The starting design is a 114-residue nanobody: QVQLVETGGGLVQPGGSLRLSCTASGFTLIYSVLTWYRQAPGKQRELVAVIAFASGRTNYTDSVRGRFTISRDNTKNMVYLQMNSLKPEDTAVYYCNVFTHKSWGQGTQVTVSS

It sits against a mostly helical face of its target, a pectinesterase inhibitor domain-containing protein from Fagales: MKFAAFLIVLVLLQQYSLKEVGADLISDTCGKTDRSYLCAKYLRMDPRGASARDAKGLTRVSYEFVLDSATGTLSRVKNLITGSNDPALKKYLNMCSNFYATIVSDKVPNALKNLDSNSYVTAASLMSDAMFEAQMCERSFSIGPDVRRSPLTDKNTMVINLSDIAMHLTTSLP

A model of the two together, with the target as the first chain:
């Protein structure tokens, strides 16, 4: 009798443990992506994430975070160009400046416009293009024979990861 | 679980053509940015071509621009690299990868030799 009651309690405890998932908007929304840990980590870093009211609002925060991160990266690229005496490195940094200008002035602004008008396929495609531009910046430093170590790897990785998260959040919207 | 498999390599004469394929399994390419790389013996792996799968946007390293074309097939979860006007310096093992995936496949050997 006591052994059977113990097994019933263990099964009920396992069932209750499974039901505790999904306690807040960030966790619930990110849980619908296959990026759930990284999605939640990044959205919790942005104060606007706490102010979002629904999944679409949280998705919009992810776009704004990409824009801010890309804007900061563009500023860093411009500063590195000014400070460099290395012609090959300057060439590659100028390529990055063009790629990031495209993110900041075209891809993310148009993605936000499409998100706001519920054009989710187009919005996700534009965030994929933002990821493309950041990846091109990172690869610029080894495109020719005068290879250089990228000074932007951490910043490019951030923009790539944020753009990827933004795409997956967009495709999860009803 | 996630794999990218390269096929289509072979031996061709200078000026010849080959079509490489990259097939994804365990995930869909719909929003991926996929890159073809190559590595010649004793050299570092270098970028060849890149495609944003959703939009179809492409870019190429300078040494292949105008000769190679990257394309996608949305229905087959595949990416292609059409290589025309092949030169001996195109000899390498060719790989496909997506940026967020850290492991490399076996690649496919391309040899351009008379």
């Amino acid at each position: 009798m006591k052994f059977a009651a113990f097994l019933i309690v263990l099964v009920l405890l396992q069932q209750y443990s499974l039901k505790e998932v999904g306690a807040d908007l960030i966790s619930d929304t990110c849980g619908k992506t296959d990026r759930s840990y990284l999605c939640a980590k990044y959205l919790r870093m942005d104060p606007r994430g706490a102010s979002a009211r629904d999944a679409k609002g949280l998705t919009r925060v992810s776009y704004e975070f990409v824009l801010d991160s890309a804007t900061g990266t563009l500023s860093r690229v411009k500063n590195l160009i000014t400070g460099s005496n290395d012609p090959a490195l300057k060439k590659y940094l100028n390529m990055c400046s063009n790629f990031y200008a495209t993110i900041v002035s075209d891809k993310v602004p148009n993605a936000l416009k499409n998100l706001d008008s519920n054009s989710y396929v187009t919005a996700a495609s534009l965030m994929s293009d933002a990821m493309f531009e950041a990846q091109m910046c990172e690869r610029s430093f080894s495109i020719g024979p005068d290879v250089r170590r990228s000074p932007l790897t951490d910043k490019n990785t951030m923009v790539i990861n944020l753009s990827d998260i933004a795409m997956h959040l967009t495709t999860s919207l009803p | 679980q996630v794999q990218l498999v390269e096929t289509g390599g072979g031996l061709v004469q200078p000026g010849g053509s080959l079509r490489l394929s990259c097939t994804a399994s365990g995930f869909t390419l719909i929003y991926s940015v996929l890159t073809w790389y190559r590595q010649a013996p004793g050299k570092q792996r270098e970028l060849v071509a890149v495609i944003a799968f959703a939009s179809g946007r492409t870019n190429y390293t300078d040494s292949v621009r105008g000769r190679f074309t990257i394309s996608r097939d949305n229905t087959k979860n595949m990416v292609y690299l059409q290589m025309n006007s092949l030169k001996p310096e195109d000899t390498a093992v060719y790989y496909c990868n997506v940026f967020t995936h850290k492991s490399w496949g076996q690649g496919t050997q391309v040899t351009v030799s008379s």

Numbering is sequential along each chain and follows no antibody scheme. All structures and binding effects here are computed, not measured.

In the binder's CDR1, Y31 rests on target A124, M167 and T171, and V33 on target M131, F132 and Q135. CDR2 covers target F132 and M136, with polar links to target D129 and E133. In CDR3, F99 meets target Q135 and I160, while the framework reaches target R139 and I143.

## Mutant 1: F99->L

Problem: What does F99->L in the binder's CDR3 do to the strength of the complex?

Solution: It is predicted to strengthen it greatly. Leucine keeps the ring's contacts with target Q135 and I160, while binder Y37 loses its hydrogen bond to target R139. The smaller side chain may fit more easily, but the contacts do not explain the gain. This mutant becomes the running best.

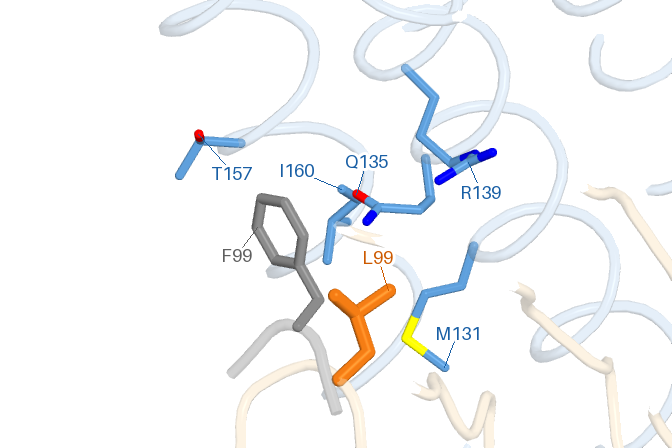
F99->L, with the old side chain gray, the new one orange, and target residues, including Q135, R139 and I160, blue. Here and below, any dashes link polar atoms that lie close in one sampled model; only those that persist from model to model count as bonds in the text.

## Mutant 2: Y31->H

Problem: Is binding preserved with Y31->H in CDR1?

Solution: No, predicted binding is reduced. In the running best, tyrosine lies against target V121, A124, S125, M167 and T171, and its backbone hydrogen-bonds to target S128. Histidine trades packing against S125 for a hydrogen bond, but its smaller, more polar ring probably suits this largely nonpolar patch less well.

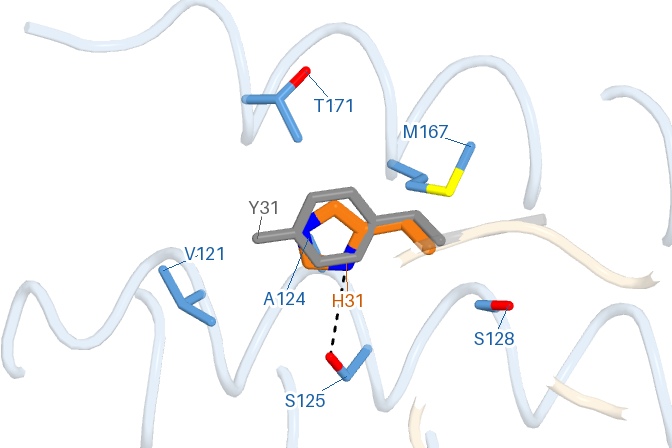
Y31->H beside target V121, S125 and M167.

## Mutant 3: Y31->D

Problem: Would the binder bind better or worse after Y31->D?

Solution: Far worse, by prediction, and no reliable docking emerges. Aspartate removes the ring and would put a charge beside target V121 and M167, likely shedding water without gaining a partner.

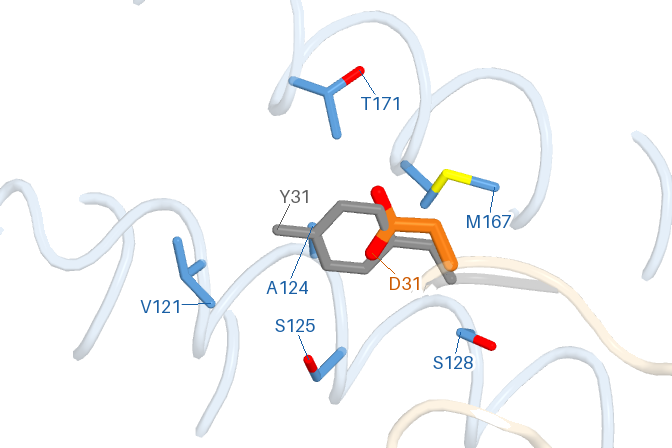
Y31->D laid onto the earlier pose, near target V121, A124 and M167.

## Mutant 4: V33->M

Problem: What does V33->M in CDR1 do to the complex?

Solution: It is expected to weaken it severely. Valine fits against target M131 and F132, whereas the mutant cannot be placed with confidence. Methionine is also nonpolar, so its length may be the trouble.

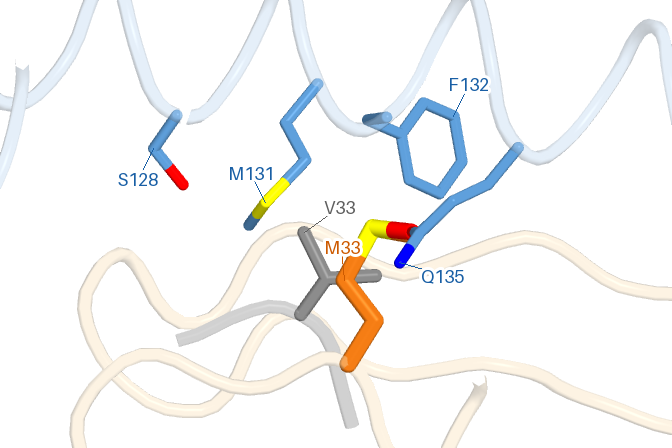
V33->M with target M131, F132 and Q135.

## Mutant 5: Y31->F

Problem: Is binding preserved in the Y31->F mutant?

Solution: Preserved and improved, in the prediction. Phenylalanine keeps tyrosine's packing and the backbone bond to target S128. Only the hydroxyl goes, suggesting that this polar group costs more to accommodate than it returns. F31 joins L99 in the running best.

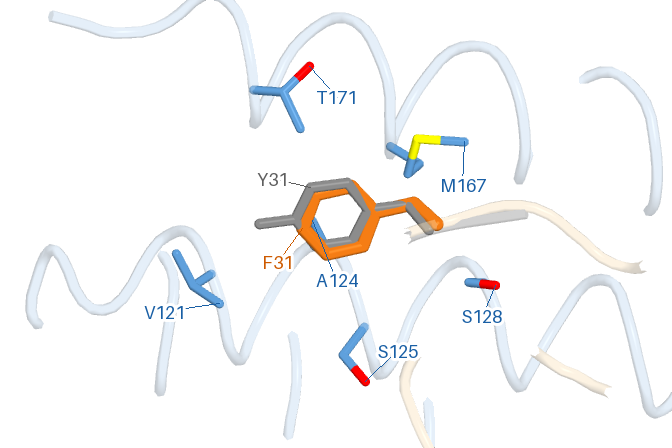
Y31->F among target V121, S128, M167 and T171.

## Mutant 6: V50->N

Problem: Is binding better or worse after V50->N in CDR2?

Solution: Much worse, as modelled, with no dependable pose. Valine touches target F132 and M136, nonpolar side chains that probably offer asparagine's amide a poor substitute for water.

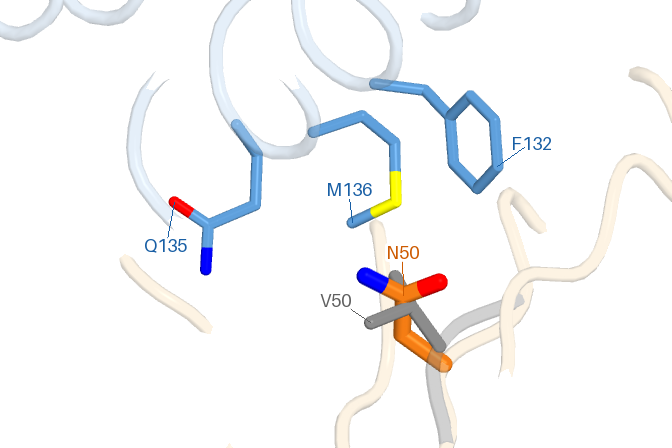
V50->N laid onto the earlier pose, beside target F132, Q135 and M136.

## Mutant 7: V33->I

Problem: What does V33->I do to the strength of the complex?

Solution: Nothing notable is predicted. Isoleucine still touches target M131 and F132, and binder N59 gains a hydrogen bond to target R139 with no clear benefit. Unlike methionine, isoleucine shares valine's branching near the backbone, which may explain the tolerance. The running best keeps V33.

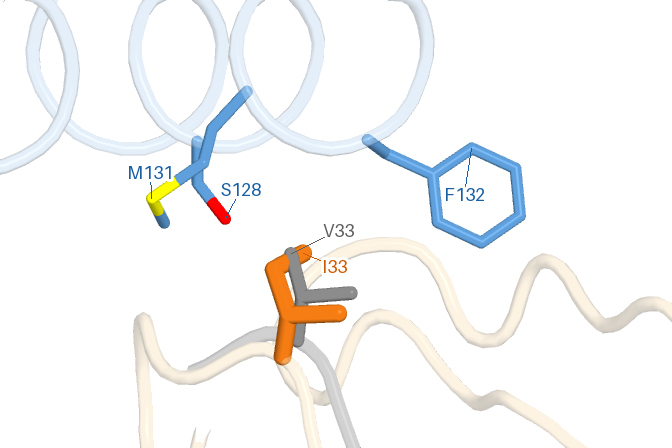
V33->I next to target S128, M131 and F132.

## Mutant 8: R57->P

Problem: Is binding preserved with R57->P in CDR2?

Solution: No, computed binding falls sharply, and the placement becomes uncertain. Although close to the like charge of target K107, arginine leans on target F132 and forms a salt bridge with target E133. Proline cannot make that bridge and may also distort the backbone.

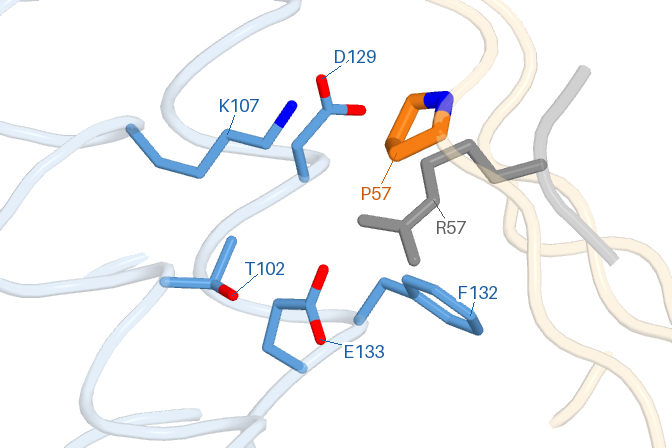
R57->P with target K107, F132 and E133.

## Mutant 9: F31->I

Problem: Would the binder bind better or worse after F31->I?

Solution: Far worse, the prediction says. Isoleucine retains the backbone bond to target S128 and touches target M167 and T171, but loses V121, A124 and S125. Being nonpolar seems insufficient without a ring broad enough to span the patch.

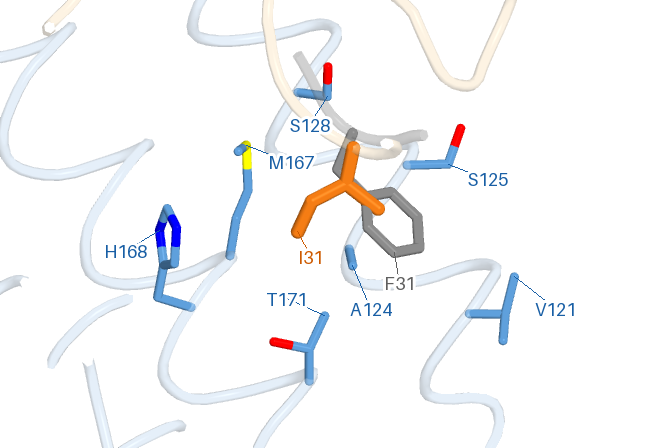
F31->I amid target V121, A124, S125, M167 and T171.

## Mutant 10: K102->G

Problem: What does K102->G in CDR3 do to the complex?

Solution: It is predicted to strengthen it. Neither residue touches the target consistently, so contacts give no explanation. Glycine might let the loop adopt a more favorable shape. G102 is carried forward with F31 and L99.

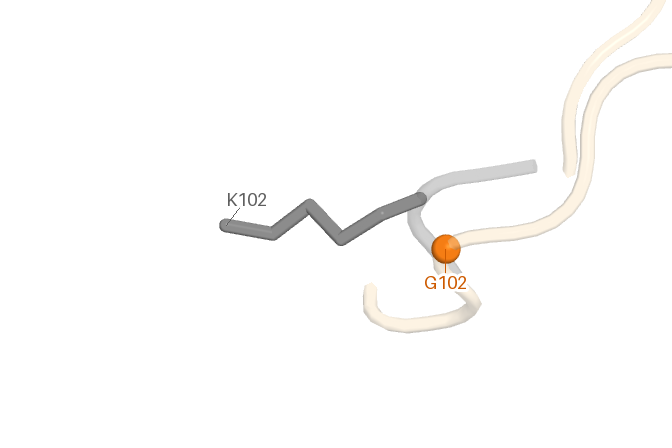
K102->G, with no target residue near enough to draw.

## Mutant 11: F31->D

Problem: Is binding preserved in the F31->D mutant?

Solution: No, it is expected to drop steeply, and no trustworthy pose is found. As when it replaces tyrosine, aspartate presumably leaves the nonpolar patch around target M167 poorly covered and facing an unpaired charge.

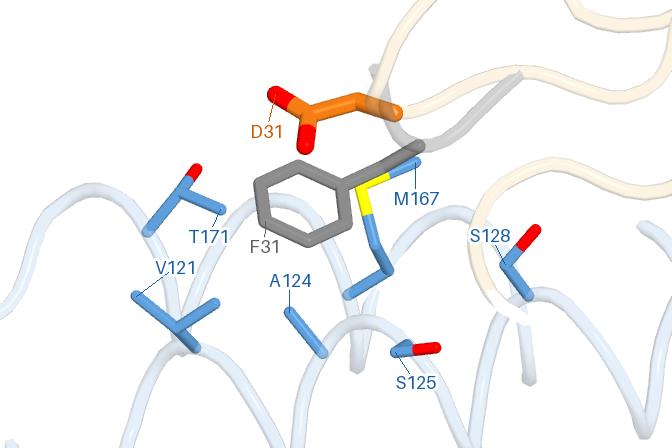
F31->D laid onto the earlier pose, by target V121, M167 and T171.

## Mutant 12: T100->R

Problem: Is binding better or worse after T100->R in CDR3?

Solution: Predicted binding is much worse. Threonine nestles against target D164 and hydrogen-bonds to both it and target R35. Arginine bonds to target N161 instead, while binder L99 gains contact with target M131. These gains apparently cannot replace the short side chain's bonds, and target R35 may repel the added charge.

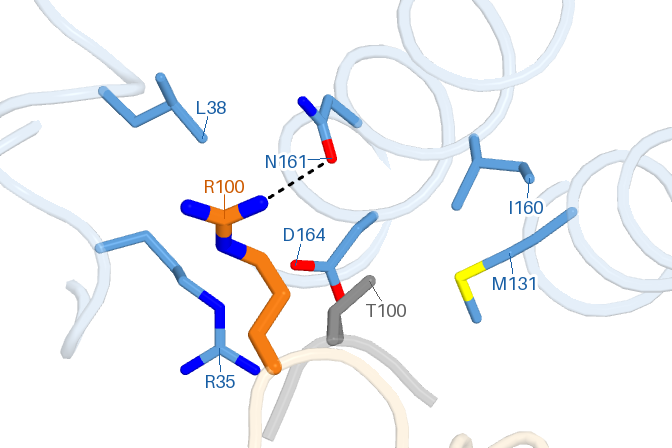
T100->R with target R35, N161 and D164.

## Mutant 13: F31->S

Problem: What does F31->S do to the strength of the complex?

Solution: It greatly weakens the modelled complex, leaving the binder's position in doubt. Serine is uncharged but probably too small and polar to replace a ring reaching from target V121 to M167.

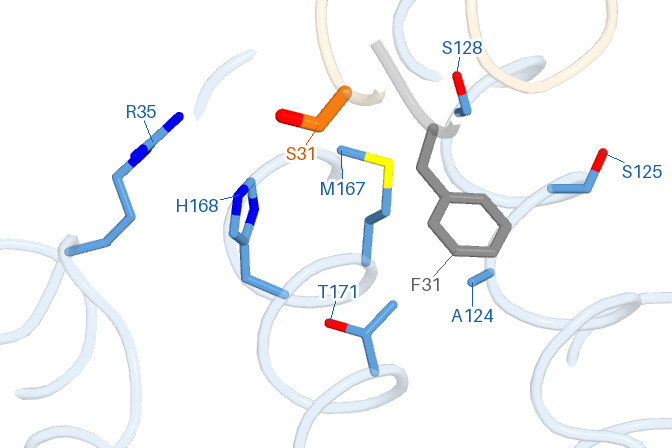
F31->S near target A124, S128 and M167.

## Mutant 14: V33->D

Problem: Is binding preserved in the V33->D mutant?

Solution: No, a large loss is predicted, with no convincing docking. Where valine offers hydrocarbon to target M131 and F132, aspartate would likely bury a charge.

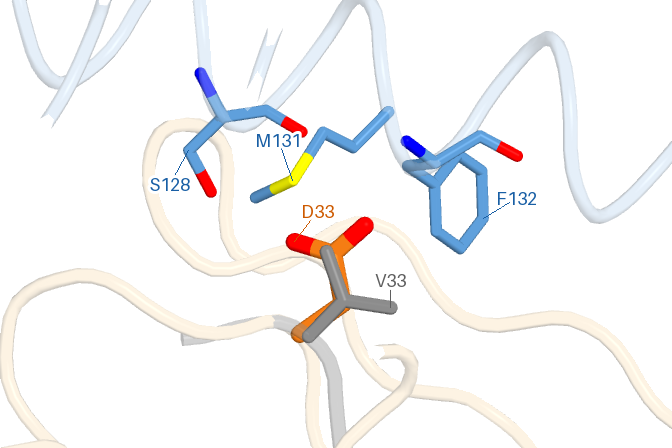
V33->D laid onto the earlier pose, beside target S128, M131 and F132.

## Mutant 15: F31->H

Problem: Would the binder bind better or worse after F31->H?

Solution: Far worse, as computed. Histidine keeps most of phenylalanine's contacts but loses target S125, this time without a hydrogen bond in exchange. So large a loss from so modest a contact change suggests that the ring's polarity matters too.

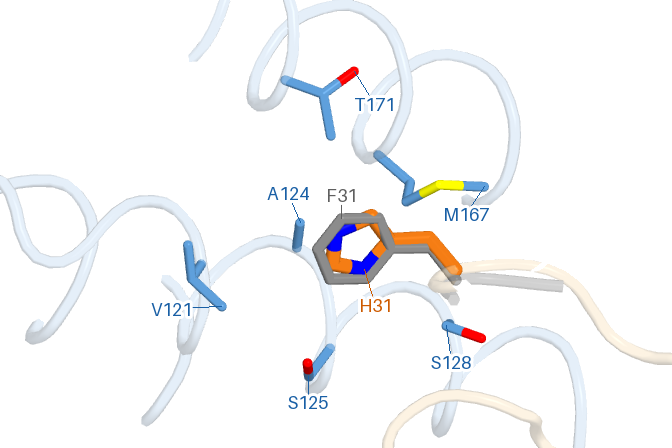
F31->H among target V121, S125 and M167.

## Mutant 16: S55->R

Problem: What does S55->R in CDR2 do to the complex?

Solution: It is predicted to weaken it greatly. Serine hydrogen-bonds to target D129. Arginine makes a salt bridge there and touches target S125, but also approaches target K107. Repulsion and extra bulk may outweigh the new bridge.

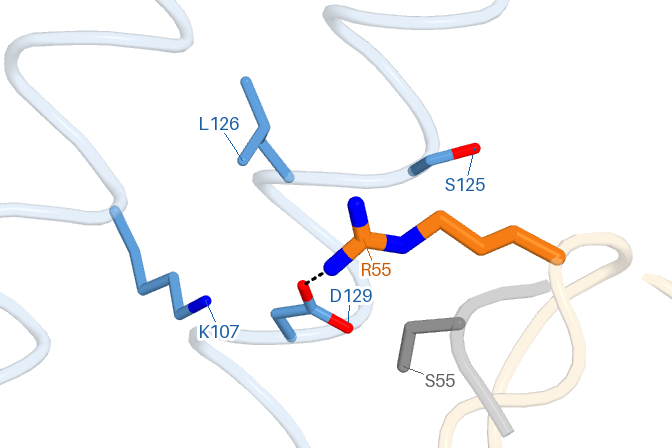
S55->R with target K107, S125 and D129.

## What the target wants

The best design carries Y31->F, F99->L and K102->G and is predicted to bind far better than the start: QVQLVETGGGLVQPGGSLRLSCTASGFTLIFSVLTWYRQAPGKQRELVAVIAFASGRTNYTDSVRGRFTISRDNTKNMVYLQMNSLKPEDTAVYYCNVLTHGSWGQGTQVTVSS

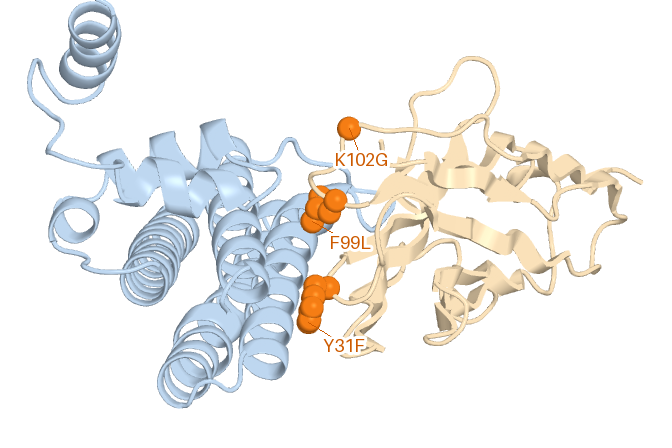
The final complex, with the target pale blue, the binder pale orange and the mutated side chains as orange spheres.

The predictions favor a closely fitted nonpolar center. At binder position 31, phenylalanine best suits the patch around target V121, A124 and M167, ahead of tyrosine, while smaller or charged residues fare poorly. Binder position 33 takes valine or isoleucine against target M131 and F132, but neither methionine nor aspartate. Binder V50 suits target F132 and M136, and leucine is preferred to phenylalanine at binder position 99.

Around that center, the predictions favor keeping binder S55 with target D129, binder R57 with target E133, and binder T100 with target R35 and D164. They prefer glycine to lysine at binder position 102, despite its lack of a lasting contact. They argue against asparagine at binder position 50, proline at 57, and arginine at 55 or 100, where a target acid looks inviting but a positive charge also lies nearby.